Target, a DUF4440 domain-containing protein from Pseudomonadota: MTFKYFFSSSMLALSMVTGCSHVPGTASAPDTQAEQYIVDCSRDWAESVVTGNRSKRRIYFADDFIGTDTKGRRYDKSQVTRETGPAKQIISNTLDEINVRFFGDTAIAHGSETWTRKDGSTGRYVWTDIWIKRSGQWQIIAAQDAAVPVPTPPRNDGT

Starting binder, an 86-residue minibinder: MGYKDAIDYLEELLEKNRGKEETERPVKEFAREFKLTPEQAERFRALYRKLAGFPDFSVNMRFYGGDAENIFDDLLDFLEKEIKKR

The site on the target combines hydrophobic and aromatic residues (W45, V49, Y75, I90, W115, Y125, W127), acidic ones (E113, D119, D129, D145) and basic ones (R54, R73, R82, K88, K118). However plausible they look, all structures and binding outcomes here are computed, not measured. Each round mutates the incumbent, the best binder so far, and is judged against it.

Round 1. Is there any binding penalty from N60I/G65S/F78Y?

Prediction: Yes, a penalty. N60I makes a binder loop residue hydrophobic, G65S restricts the backbone at another, and F78Y adds a hydroxyl in helix 4. Neither the starting binder nor the variant can be placed reliably on the target, so contacts cannot explain the result. The starting binder stays.

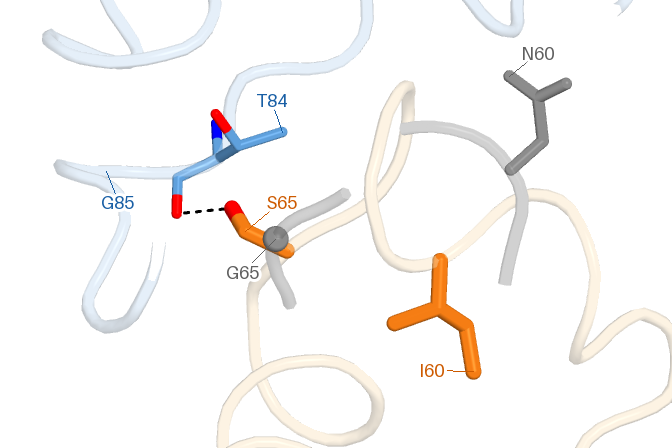
G65S and N60I near target T84 and G85, with the old binder laid onto the new pose, old side chains in gray, new ones in orange and target residues in blue. These views use one predicted model apiece and draw its polar contacts as dashes; the text counts only contacts that most of the models share.

Round 2. Does the R62K/E69S/D77E variant represent an improvement in binding to the target?

Prediction: No, a regression. The binder keeps a positive charge at loop position 62, while helix 4 loses one acid and lengthens another. With the binding mode still uncertain, no mutation can be singled out, and none is kept.

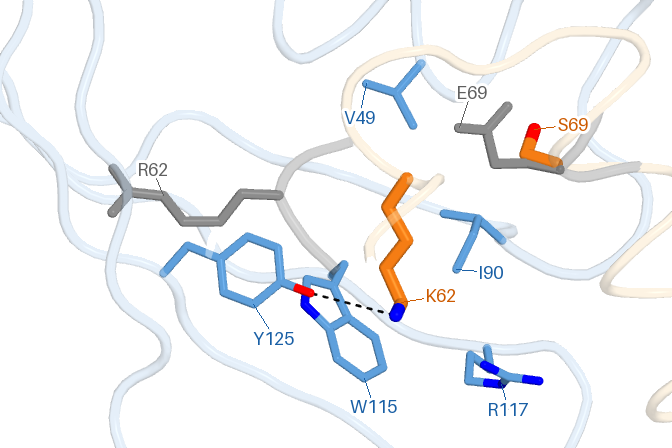
R62K and E69S with target V49, I90, W115, R117 and Y125, the old binder laid onto the new pose.

Round 3. After D56W/R62N/E80Y, does the binder bind the target more or less avidly?

Prediction: Less avidly, it seems. Two charged loop residues and one in helix 4 become neutral, two of them aromatic. Again there is no trustworthy complex to interpret, and the starting binder remains the incumbent.

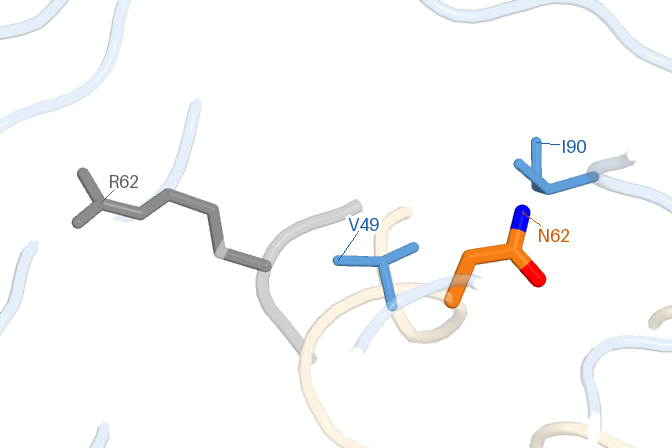
R62N beside target V49 and I90, the old binder laid onto the new pose.

Round 4. Would the Y3W/I7V/E11N variant bind the target less well than the incumbent?

Prediction: No, it would bind better. A well-defined complex appears, with all three mutations along one face of the binder's helix 1. W3 rests against target K118 and D119, V7 lies against D119, and N11 grazes target R117. The broad tryptophan ring may suit the aliphatic stretch of the lysine, though the credit cannot be divided. All three mutations carry forward.

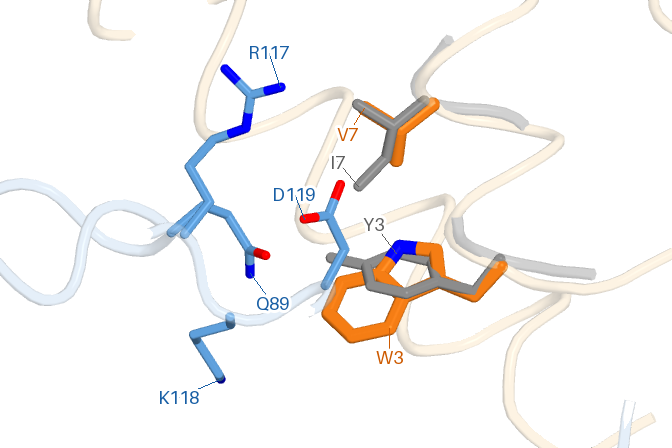
Y3W and I7V with target Q89, R117, K118 and D119, the old binder laid onto the new pose.

Round 5. Does F63V bring any binding penalty?

Prediction: Yes, a large one. In the incumbent, the binder's loop residue F63 lies against target Y75 and Q79. With valine, the complex is no longer well defined. The smaller side chain presumably covers too little of that surface to steady this version of the binder. F63 stays.

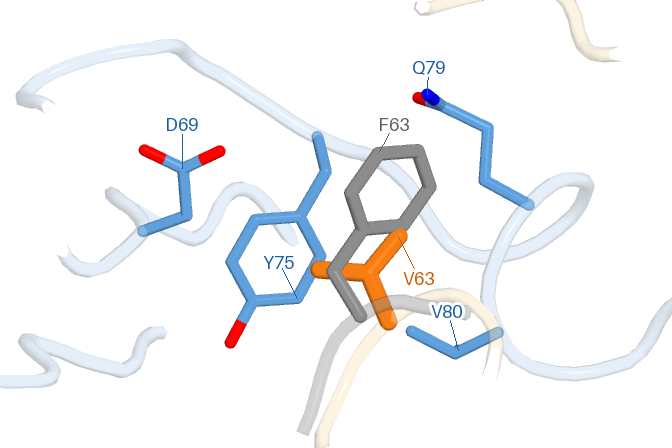
F63V with target D69, Y75, Q79 and V80.

Round 6. Is N70K an improvement in binding to the target?

Prediction: Yes, an improvement. The binder's N70, in helix 4, contacts target T84 and hydrogen-bonds to its backbone. K70 gives this up and sits near the like charge of target K88, so its own contacts do not explain the gain.

Elsewhere, binder D56 gains contact and a backbone hydrogen bond with target R73, and binder D77 meets target K88, while binder E15 and R18 lose their hold on R73. The benefit may come from this rearrangement. N70K joins the incumbent.

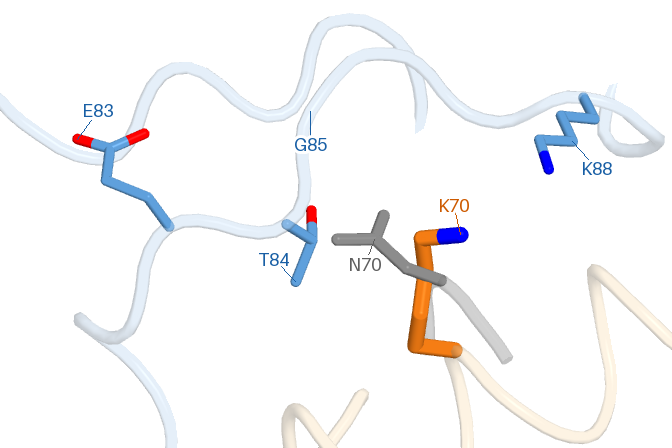
N70K with target E83, T84, G85 and K88.

Round 7. With M1E/F63V/D77S, does the binder hold the target more or less avidly?

Prediction: Much less avidly, it seems. The binder's M1 has no lasting contact, but F63 lies against target R73, Y75 and Q79, and D77 in helix 4 touches target K88 and hydrogen-bonds to Q89. The variant has no dependable placement. Shrinking two contact residues could be responsible, although the added charge at position 1 cannot be excluded. The incumbent stands.

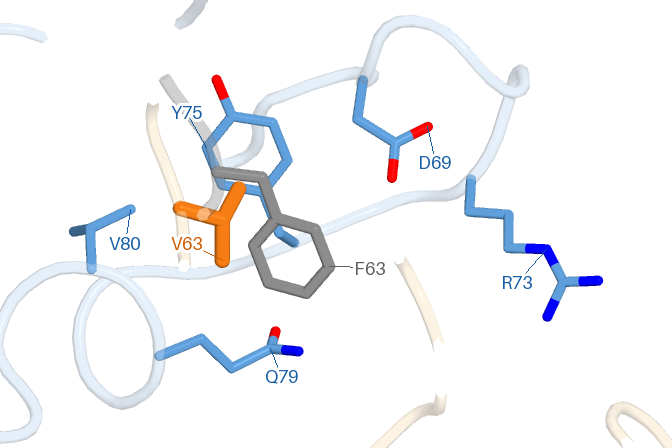
F63V with target D69, R73, Y75, Q79 and V80.

Round 8. Would N60D/M61I/D73L bind less well than the incumbent?

Prediction: Yes, far less well. The binder's N60 touches target D69, so aspartate risks repulsion. Its neighbor M61 nestles among target V49, I90, W115 and Y125, where branched isoleucine may fit less easily than flexible methionine. Binder D73, in helix 4, hydrogen-bonds to the backbone of target K88 and Q89, which a leucine side chain cannot do. Any of these could explain why the complex becomes uncertain, and all are dropped.

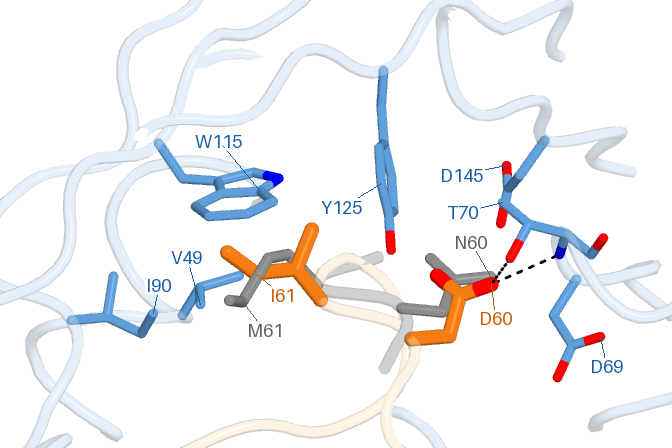
M61I and N60D with target V49, D69, T70, I90, W115, Y125 and D145.

Round 9. Any binding penalty from F63V, now that the incumbent carries K70?

Prediction: Yes, a penalty, though milder than in round 5. This time the complex stays defined. The binder's V63 keeps target Y75 and Q79 and gains a backbone hydrogen bond to R54, but loses the phenylalanine's contact with R73. Binder R62 gains contact with target Y125, while binder D56 and L76 slip off target R73 and R117, respectively. The losses apparently outweigh the gains, and F63 is retained.

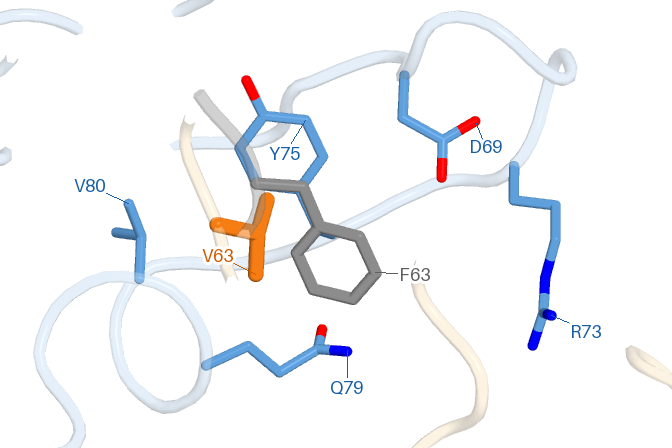
F63V among target D69, R73, Y75, Q79 and V80.

Round 10. Does V7I/G66S/D73P improve binding to the target?

Prediction: No, a large regression. The binder's V7 only brushes target D119, and loop residue G66 skims target Q79, R82 and T84. Proline at binder position 73 removes the carboxylate that can grip the backbone of target K88 and Q89, and may also distort helix 4. That makes it a plausible, though unisolated, reason the variant finds no settled position. The incumbent is unchanged.

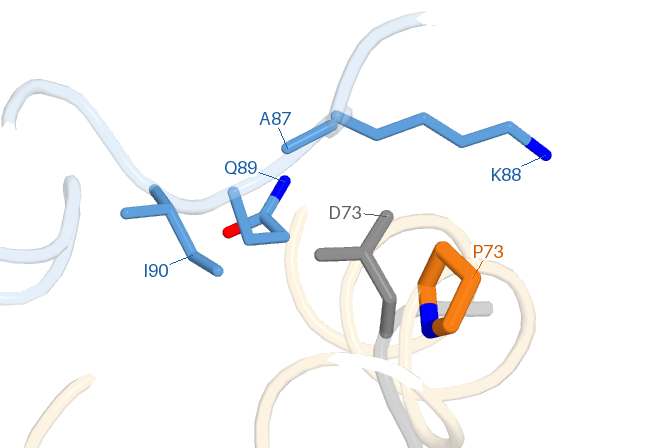
D73P with target A87, K88, Q89 and I90, the variant laid onto the earlier design's pose.

Round 11. After W3I/S58E/D67E, is the target bound more or less avidly?

Prediction: Far less avidly, it seems. At binder position 3, isoleucine keeps target D119 but loses the tryptophan's contact with K118. In the binder's loop, S58E trades a hydrogen bond to target D69 for a salt bridge with K71. In helix 4, D67E loses a faint contact with target R82. The new salt bridge apparently cannot make up for the rest, perhaps because it also brings an acid near target D69. None is kept.

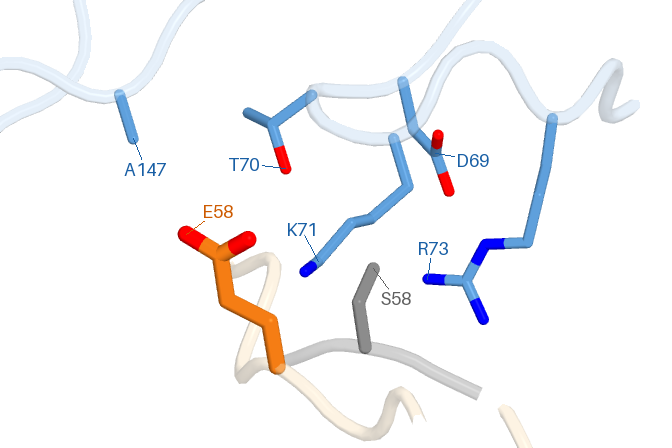
S58E with target D69, T70, K71, R73 and A147.

Round 12. Would the F63V/E69A/D77S variant bind less well than the incumbent?

Prediction: No, it would bind far better. The binder's V63 retains only target Y75. In helix 4, A69 lightly touches target T84, where glutamate had no lasting contact, and S77 keeps the hydrogen bond to target Q89 while releasing K88. Binder E15 regains its salt bridge with target R73, and binder R18 returns there too. Binder D56 leaves R73 for a salt bridge with target R82, and binder L76 loses target R117.

F63V fares worse alone, and also with M1E/D77S, so the gain seems to depend on the combination. E69A is the new ingredient, but it is never tested alone. All three enter the incumbent.

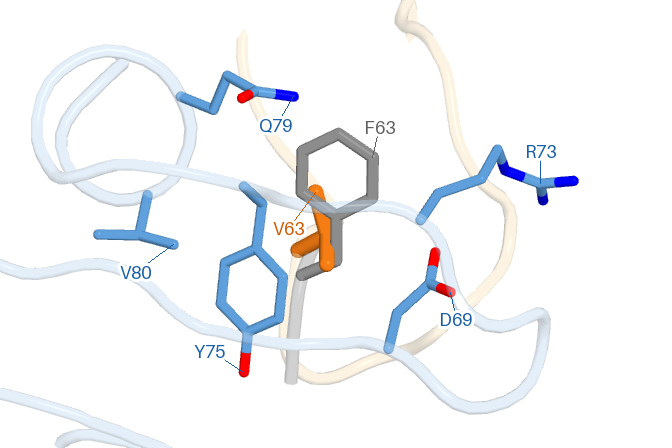
F63V with target D69, R73, Y75, Q79 and V80.

Round 13. Is there a binding penalty from E15Q/L76V/E80L?

Prediction: Yes, a heavy one. The binder's E15, in helix 1, forms a salt bridge with target R73. In helix 4, L76 leans on target Q89, while E80 hydrogen-bonds to Q89 and pairs with target K118. The variant removes both charges, shortens the leucine and can no longer be positioned with confidence. The lost ion pairs are a likely cause. The incumbent holds.

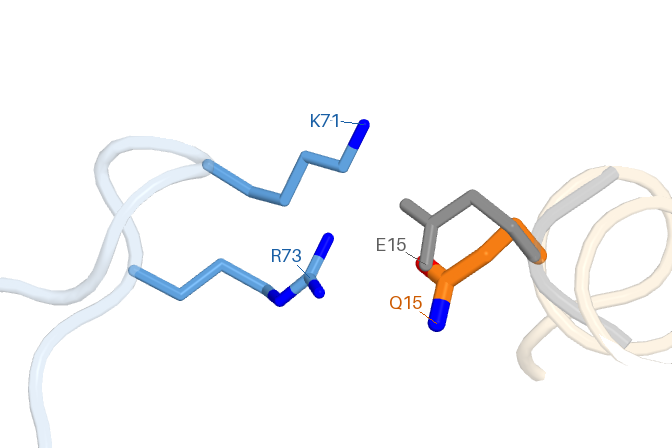
E15Q with target K71 and R73, the variant laid onto the earlier design's pose.

Round 14. Does D56E/D73S/L76I represent an improvement in binding?

Prediction: No, a steep regression. D56E lengthens the binder's salt-bridge partner for target R82, D73S shortens and neutralizes the residue at the backbone of target K88 and Q89, and L76I reshapes the side chain against Q89. The binding mode becomes unclear, suggesting that these contacts depend on precise geometry, though the blame cannot be assigned. All three are discarded.

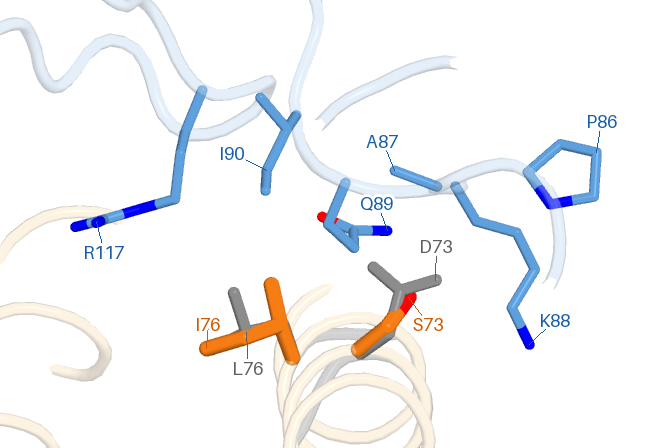
D73S and L76I with target P86, A87, K88, Q89, I90 and R117, the variant laid onto the earlier design's pose.

Round 15. After M61F/Y64F/D67N, does the binder bind more or less avidly?

Prediction: Much less avidly, it seems. The binder's F61 keeps methionine's contacts with target V49, I90, W115 and Y125, but exchanges N93 for R117. Binder F64, like the tyrosine, touches target I90 and makes a backbone hydrogen bond to R54. Position 67 has no lasting contact either way, and binder N60 loses target Y125. These small shifts do not explain so large a drop, although a rigid ring at 61 might strain the loop. The incumbent stays.

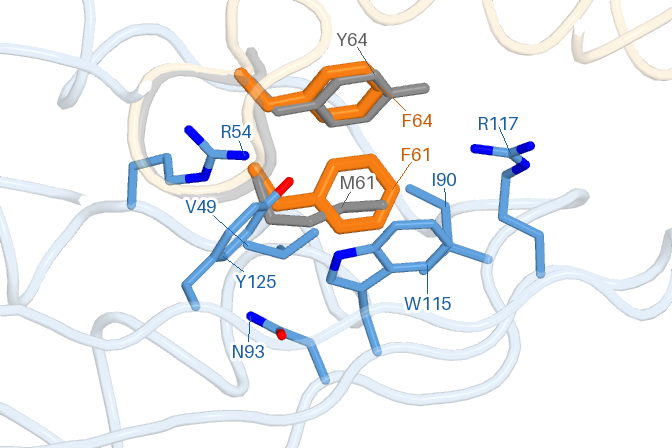
M61F and Y64F with target V49, R54, I90, N93, W115, R117 and Y125.

Round 16. Would E15Q alone bind less well than the incumbent?

Prediction: Yes, far less well. Glutamine has nearly glutamate's shape but no charge. The binder's salt bridge with target R73 disappears, leaving Q15 just grazing target K71. Binder R18, D56 and K4 also lose their respective contacts with target R73, R82 and S121, while binder N60 gains target D69. The charge appears to help hold this arrangement together, and its loss could account for much of round 13. E15 stays.

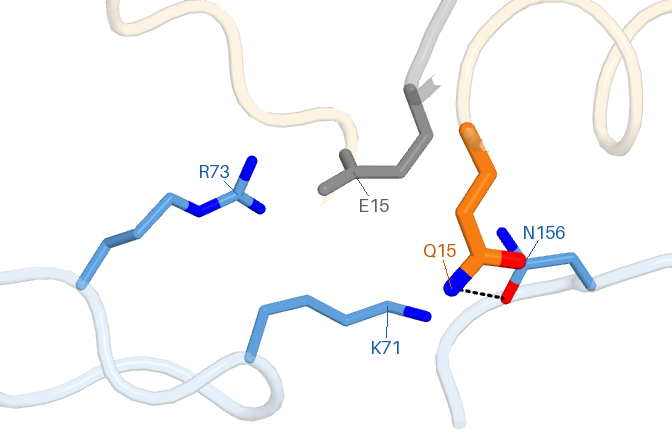
E15Q with target K71, R73 and N156.

The best design overall is the round 12 variant, Y3W/I7V/E11N/F63V/E69A/N70K/D77S relative to the start. It has a confidently modelled interface and is predicted to bind far better than the starting binder.

Its sequence: MGWKDAVDYLNELLEKNRGKEETERPVKEFAREFKLTPEQAERFRALYRKLAGFPDFSVNMRVYGGDAAKIFDDLLSFLEKEIKKR

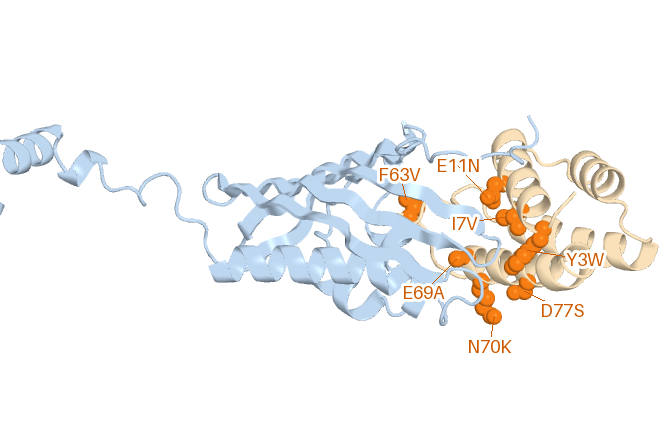
The whole final complex, with the target in pale blue, the binder in pale orange and side chains that differ from the start as orange spheres.

The predictions favor a binder whose loop supplies both hydrophobic and charged contacts. Flexible M61 fits among target V49, I90, W115 and Y125, and Y64 adjoins target I90. R62 lies against target W45, Y125 and W127 and forms salt bridges with E113, D129 and D145. That suggests a long basic side chain, although it is never varied in a well-defined complex. Position 63 needs a hydrophobic residue against target Y75, with valine favored only alongside A69 and S77.

Around this loop, the models favor acids facing the target's basic residues: binder E15 with R73, the best-isolated case, and also D56 with R82, D74 with K88 and E80 with K118. In helix 4, they favor aspartate at 73 for the backbone of target K88 and Q89, with L76 and a hydrogen-bonding residue at 77 against Q89. In helix 1, they favor a large aromatic at 3 and a small valine at 7 against the target's K118 and D119.

The predictions argue against neutralizing binder E15 and against using F63V alone. Less certainly, because these changes only come in groups, they also disfavor replacing D73, L76 or E80, shrinking W3, or putting a branched or aromatic residue at 61.